# Side-chain swaps in a nanobody against a bacterial PDZ domain-containing protein

The target, a PDZ domain-containing protein from an Acidobacteriota bacterium: MRTRTLSVVIAAVSFLIVTAHADDKKPKCTTPPAECERIIRQMLSGRRYLGVQLQELNPGLSVKSVVEEGPADRANLRPGDRFMAVNGKSTKDATIQDFKKILTDAKETGRLWIIVQRDGILKKIELRMEPYTKAQIDKIVAQHLAEAHAIVASAPPQP

The starting nanobody: EVQLQASGGGLVQPGGSLRLSCAASGITFSTYAMSWYRQAPGKQREVVATILSDGKTIYQDSVEGRFTISRDMAKNTVYLQMNSLKPEDTAVYFCNARRLGDEIEDYWGQGTQVTVSS

Predicted starting complex, target first:
């Protein structure tokens, strides 16, 4: 799988799902593993995710892929859909940063009202972004510890 | 109570023009997205044009360049100027107001018939 030059979309991440995927395979983390785990759990607590990988059209944004069985998939967002509006705000010429702000403004309820253009037709899509589950957070933490701290999957701490 | 009243439909020849109006009461337009939908016989209702709360507009590909959605905030009225009408534009046209509040608010007007016939 090839590294993309402009954007990397991590499936099942928070509101905005676009990060640059660095070619650096080993980020250095000097924070102790237990504290790093606590920070990650705190950062993800209460956050919501949409479940799409975005593609930049310059201008505008489309769906490149959807997380299987995620909020976007269940709401019938499809690859190739061009975002025209979200929650009453135009996304026709939106940058990724514009899209991020819209999702951030919706963080309390997670509700999104979306207009996409698909094959020349406007479609309205309604969905609710979902909080991360404990299992999802556990997986993200385990992956970070394995990649950034060279820790092989270990038994998680008990509450 | 919210009421949306669509008007301005009629019979027109191909290439002609019509202006639809949708007067609203019980809401203040500045926080709503206003849309025109249409439904042709035997077809599903589809979004034709939307004017968003920030004033920006969105059009279905088949009408872009021919139709213009606009609004008059003082009259609480949204308009659809339809130029270069074609037989395939024949439909019942509906106005819609939508806003995201605690729940999605979604209000519909009664339809107005547009017929384009040679």
């Amino acid at each position: 799988m090839r590294t993309r030059t402009l954007s990397v979309v991590i499936a099942a991440v928070s509101f905005l799902i676009v990060t640059a995927h660095a070619d650096d395979k080993k980020p250095k983390c000097t924070t102790p593993p237990a504290e790093c785990e606590r920070i990650i759990r705190q950062m993800l607590s209460g956050r919501r995710y949409l479940g799409v990988q975005l593609q930049e059209l310059n201008p505008g944004l489309s769906v490149k892929s959807v997380v299987e069985e995620g909020p976007a998939d269940r709401a019938n967002l499809r690859p190739g859909d061009r975002f025209m509006a979200v929650n009453g705000k135009s996304t026709k010429d939106a940058t990724i940063q514009d899209f991020k702000k819209i999702l951030t403004d919706a963080k309390e309820t997670g509700r999104l009202w979306i207009i996409v253009q698909r094959d020349g037709i406007l479609k309205k899509i309604e969905l609710r972004m979902e909080p991360y589950t404990k299992a999802q957070i556990d997986k993200i933490v385990a992956q970070h510890l394995a990649e950034a701290h060279a820790i092989v999957a270990s038994a998680p701490p008990q509450p | 109570e919210v009421q949306l009243q669509a008007s301005g439909g009629g019979l027109v020849q191909p290439g002609g023009s019509l202006r639809l109006s949708c007067a609203a009461s019980g809401i203040t337009f500045s926080t709503y997205a206003m849309s025109w939908y249409r439904q042709a016989p035997g077809k599903q209702r589809e979004v034709v044009a939307t004017i968003l709360s920030d004033g920006k507009t969105i059009y279905q590909d088949s009408v872009e360049g021919r139709f213009t959605i606009s609004r008059d905030m003082a009259k609480n009225t949204v308009y659809l100027q339809m130029n270069s009408l074609k037989p395939e534009d024949t439909a019942v046209y509906f106005c819609n107001a939508r806003r995201l509040g605690d729940e999605i608010e979604d209000y519909w007007g009664q339809g107005t018939q547009v017929t384009v016939s040679s």

The site combined target strands bearing M84, W113, I115 and L122 with charged R111, K124 and E126, and a loop spanning N87 to K92. The nanobody met it with its CDRs and part of its framework. Numbering is sequential along each chain, not an antibody scheme.

Every structure and outcome here was computed, not measured. Each trial was compared with the best design so far, called the reference.

## Trial 1: L100T+I104R

L100T+I104R was predicted to boost binding and became the reference. In CDR3, L100 had rested against target N87 and R111, whereas threonine only grazed N87 and G88. Position 104 gave up its contact with target E126 and put a positive charge near R111. These contacts do not explain the gain, though binder Y59 acquired a backbone hydrogen bond to target Q117.

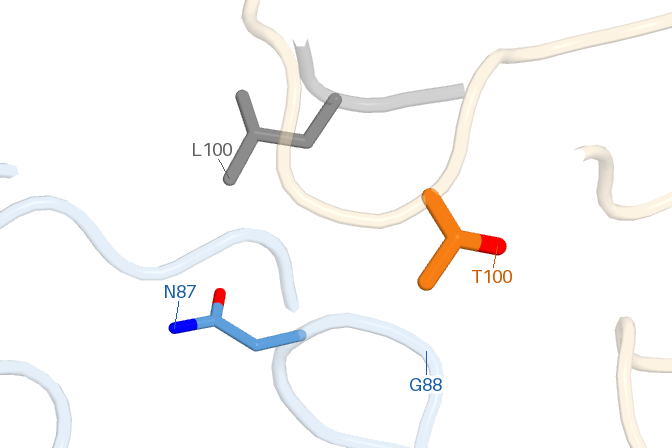
L100T near target N87 and G88, with the old binder overlaid on the new pose (old side chain gray, new orange, target blue). These views use one predicted model apiece and draw its polar contacts as dashes; the description keeps to bonds found in a majority of the models.

## Trial 2: I58K+T100N

I58K+T100N was far less likely to bind, by the model, and was dropped. No reliable pose emerged. In CDR2, I58 had nestled against target M84 and L122, so a charge in that hydrophobic patch is the likelier culprit, though T100N was not tested separately.

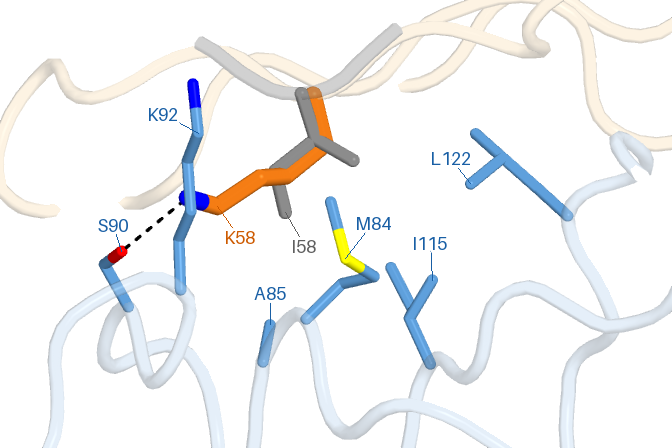
I58K with target M84, I115 and L122.

## Trial 3: R98F

R98F made binding more likely, by the model, and was carried forward. In CDR3, R98 had touched target W113 and paired with E126, but also lay near positive K124. Phenylalanine leaned against all three, probably suiting the tryptophan while removing the repulsion. Binder R104 now reached E126, and G101 gained a backbone hydrogen bond to target R111, although some contact with Q117 was lost.

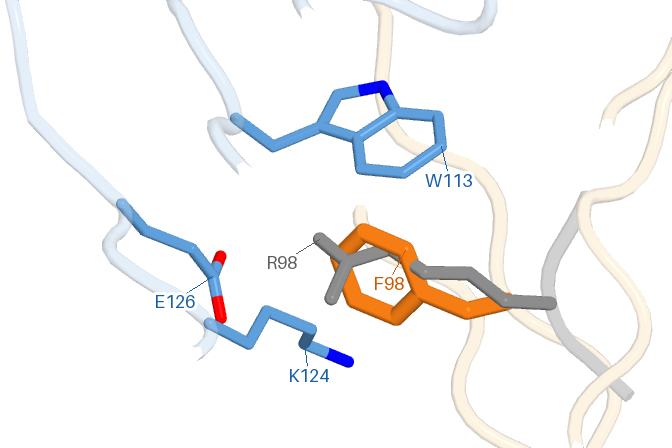
R98F beside target W113, K124 and E126.

## Trial 4: S53N+R104T

Predicted binding diminished with S53N+R104T, so the reference stood. CDR2 position 53 skimmed target G88 either way. R104 had formed a salt bridge with target E126, while short, neutral threonine merely brushed R111, making the lost bridge the probable cause.

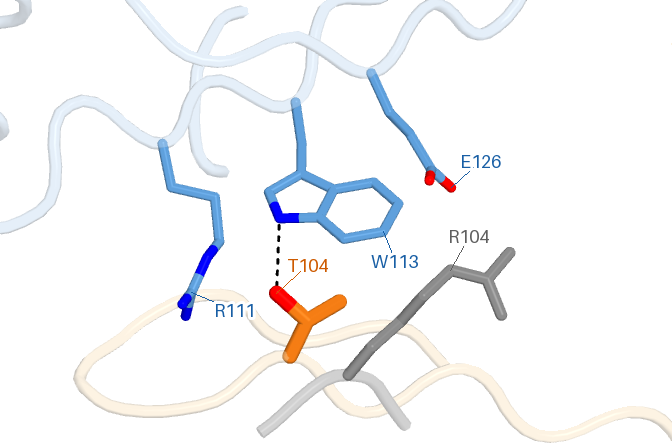
R104T with target R111, W113 and E126.

## Trial 5: R104I

R104I, restoring the starting residue, was predicted to diminish binding and was not kept. Isoleucine lay against target R111 instead of bridging to E126. Binder F98 also lost E126, and G101 its bond to R111. This single swap showed that arginine mattered here, perhaps also by positioning the rest of CDR3.

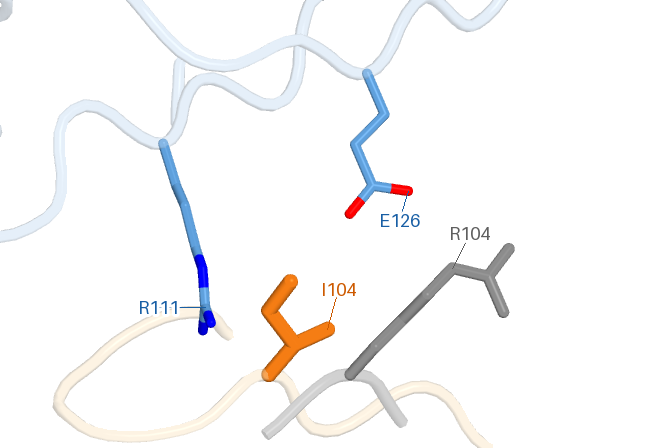
R104I near target R111 and E126.

## Trial 6: S53T

S53T left predicted binding about the same, and serine stayed. Both residues only grazed target G88, so the extra methyl apparently had little to engage.

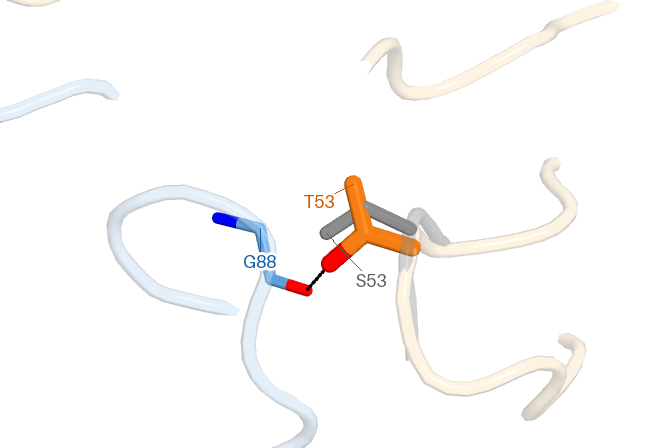
S53T beside target G88.

## Trial 7: S53H

With S53H, the model again saw little change, and the reference held. Even a ring made only glancing contact with target G88, suggesting a tolerant position at the rim.

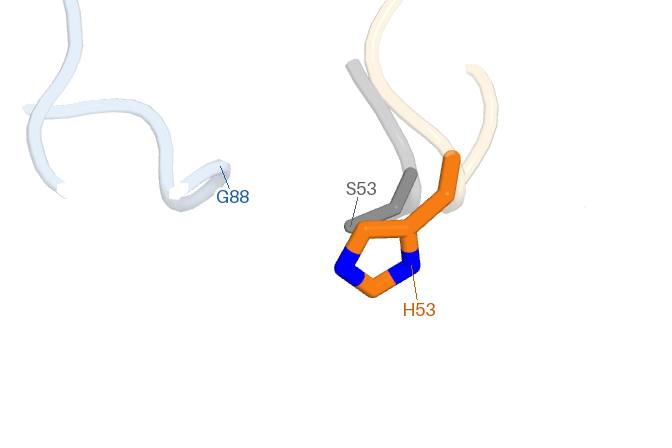
S53H beside target G88.

## Trial 8: G101R

G101R was less likely to bind, by the model, and was discarded. Glycine's backbone had hydrogen-bonded to target R111, whereas arginine found no lasting partner. Binder A33 also lost target W113, and F98 lost E126. This stretch of CDR3 may need glycine's flexibility, or dislike added positive charge near R111.

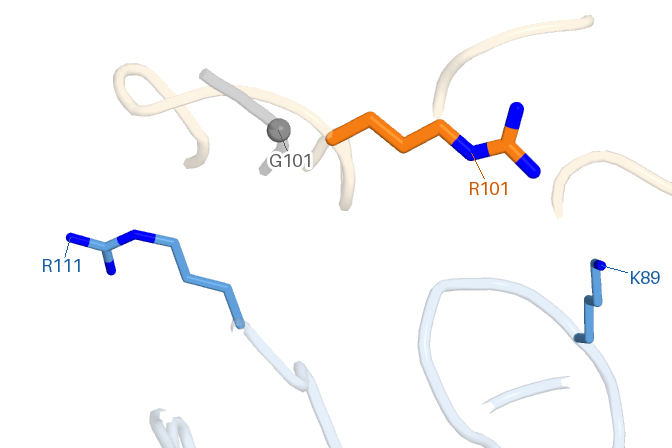
G101R with target K89 and R111.

## Trial 9: D54W+F98N

D54W+F98N diminished predicted binding and was set aside. In CDR2, tryptophan settled against target K89, which aspartate had only brushed. N98 kept target W113 and hydrogen-bonded to K124, but lost E126. The G101 bond to R111 and R104's packing against E126 also went. Losing the aromatic ring plausibly unsettled CDR3, though D54W may have contributed.

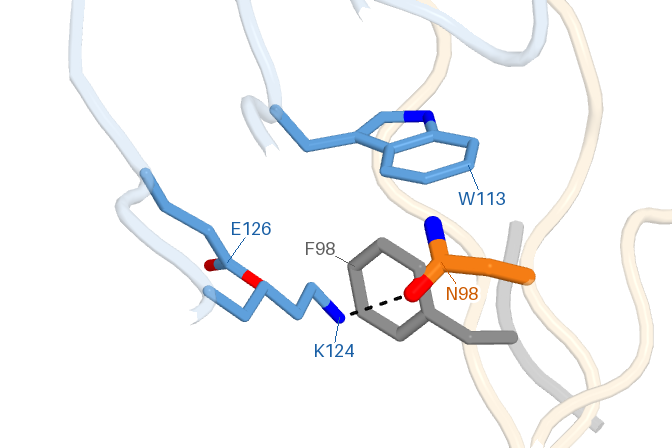
F98N with target W113, K124 and E126.

## Trial 10: I58M

I58M made no appreciable difference to predicted binding, so isoleucine remained. Methionine kept target M84 and traded L122 for I115. One hydrophobic contact seems to have replaced another.

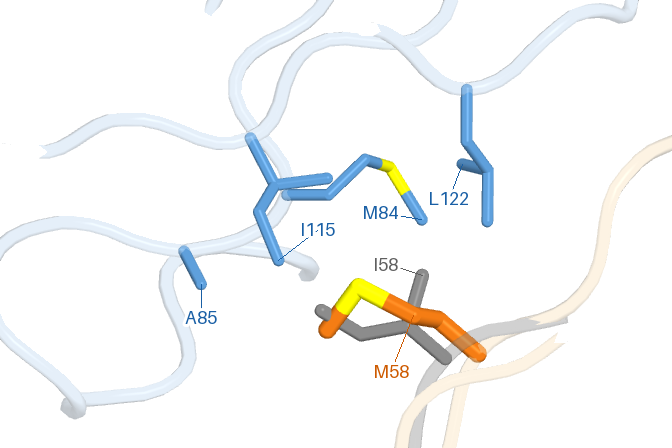
I58M among target M84, A85, I115 and L122.

## Trial 11: T100L

T100L was predicted to boost binding and became the new reference. Threonine had only skimmed target R111 and W113, while the restored leucine lay against R111, probably along the aliphatic part of its side chain. In hindsight, this suggests that I104R drove the gain in trial 1.

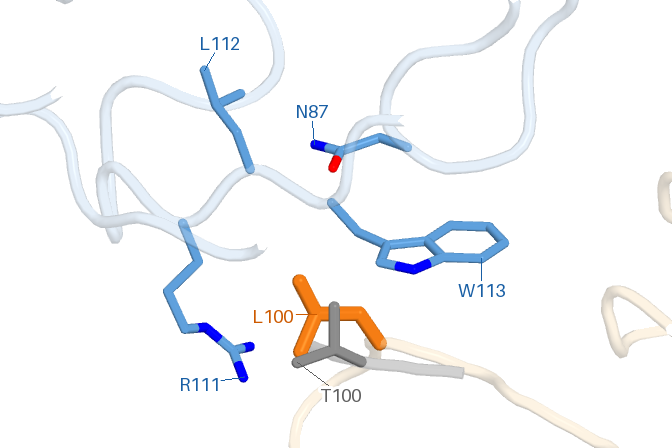
T100L near target N87, R111 and W113.

## Trial 12: T57S+F98K

By the model, T57S+F98K was much less likely to bind, and it was rejected. CDR2 position 57 lost its backbone hydrogen bond to target K92. K98 kept target W113 and formed a salt bridge with E126, but binder L100 left R111 and R104 no longer lay against E126. Lysine may have competed with R104, although the swaps cannot be separated.

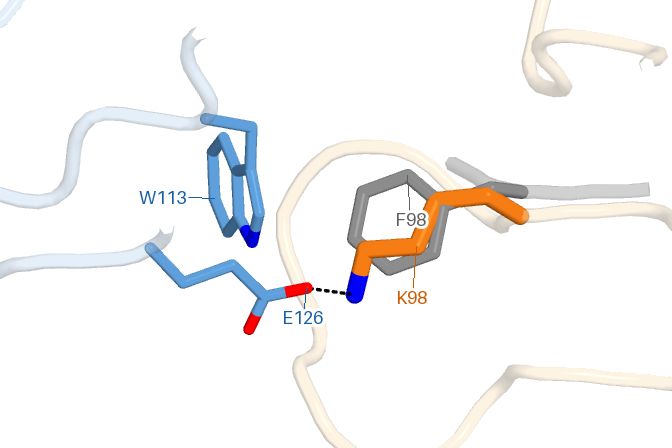
F98K with target W113 and E126.

## Trial 13: L100M

Predicted binding was essentially unchanged by L100M, and leucine was retained. Methionine kept target R111 and also reached W113 and E126, to no evident benefit. Either long hydrophobic side chain seemed sufficient.

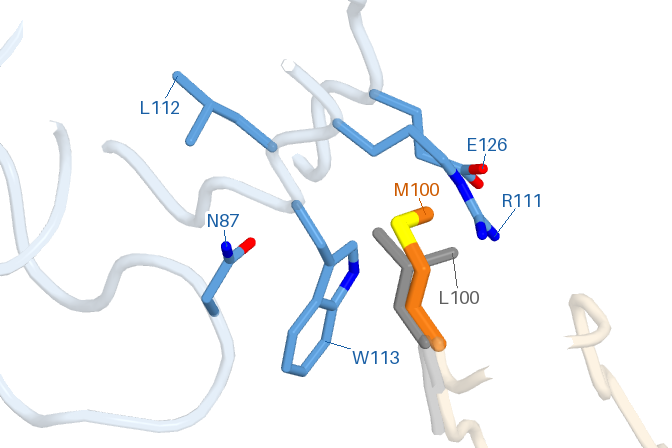
L100M among target R111, W113 and E126.

## Trial 14: T50W+R104N

T50W+R104N was predicted to diminish binding, leaving the reference in place. In CDR2, tryptophan kept threonine's contact with target I115 and added K124. N104 replaced the E126 salt bridge with hydrogen bonds to target R111 and E126. Neutral bonds may have been a poor substitute, but the tryptophan's bulk could also be responsible.

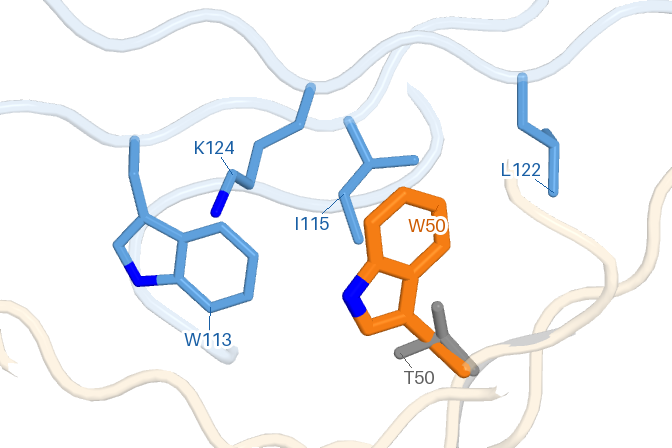
T50W with target W113, I115, L122 and K124.

## Trial 15: S53G+K56R

S53G+K56R was about as likely to bind as the reference, by the model, and was not adopted. Glycine gave up a marginal touch on target G88, and arginine rested on target S90 as lysine had, so this edge of CDR2 changed little.

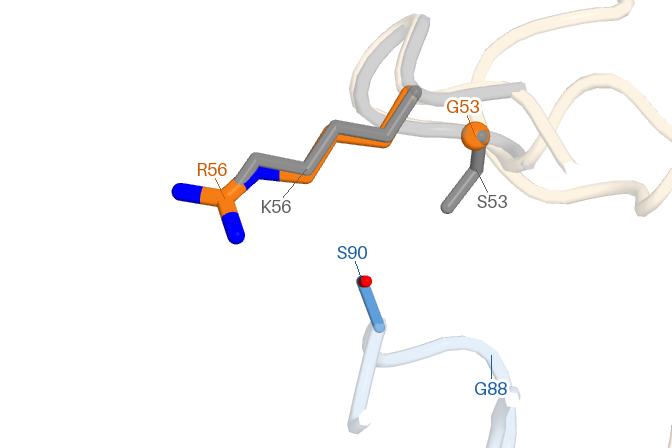
K56R and S53G near target G88 and S90.

## Trial 16: D54S+R104I

D54S+R104I sharply diminished predicted binding and was dropped. The model could not place this binder reliably. Isoleucine could not preserve R104's salt bridge to target E126, but had cost less alone on an earlier reference. Binder D54 had no persistent target contact, so the contacts leave the larger loss unexplained.

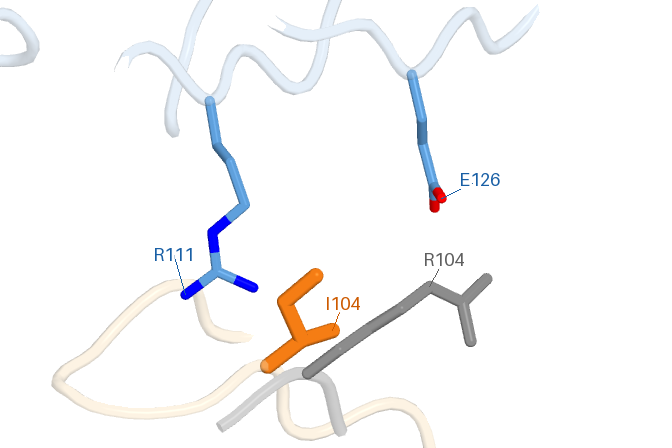
R104I with target R111 and E126.

## The final design

The best design overall came from trial 11: EVQLQASGGGLVQPGGSLRLSCAASGITFSTYAMSWYRQAPGKQREVVATILSDGKTIYQDSVEGRFTISRDMAKNTVYLQMNSLKPEDTAVYFCNAFRLGDEREDYWGQGTQVTVSS

It differed from the start only by R98F+I104R, position 100 having returned to leucine. By the model, it was far more likely to bind than the starting nanobody, and its interface was confidently predicted.

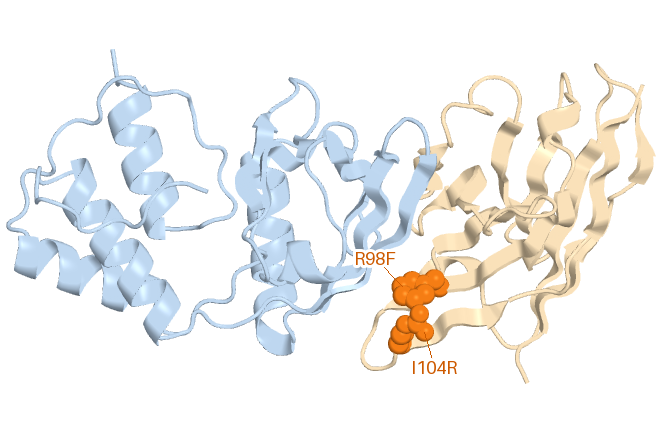
The final complex, target pale blue and binder pale orange, with the changed side chains of R98F and I104R as orange spheres.

## What this target wants

The predictions favor a division of labor in CDR3: aromatic F98 against target W113, and R104 supplying the positive charge for E126. They also favor leucine or methionine at 100 against target R111, and glycine at 101, whose backbone bonded to that same arginine.

In CDR2, they favor isoleucine or methionine at 58 for the hydrophobic patch around target M84. Binder 53 and 56 tolerated the swaps kept to that rim. Binder S35 and Y37 bonding to target K124, V47 against L122, L52 against A85, and D61 bonding to Q117 completed the core of the modelled interface, but were never varied.

The predictions argue against arginine at 98 or 101, threonine at 100, and neutral replacements for R104. Lysine at 58, lysine or asparagine at 98, and changes at 50, 54 or 57 also warrant caution, though these were tried only in pairs.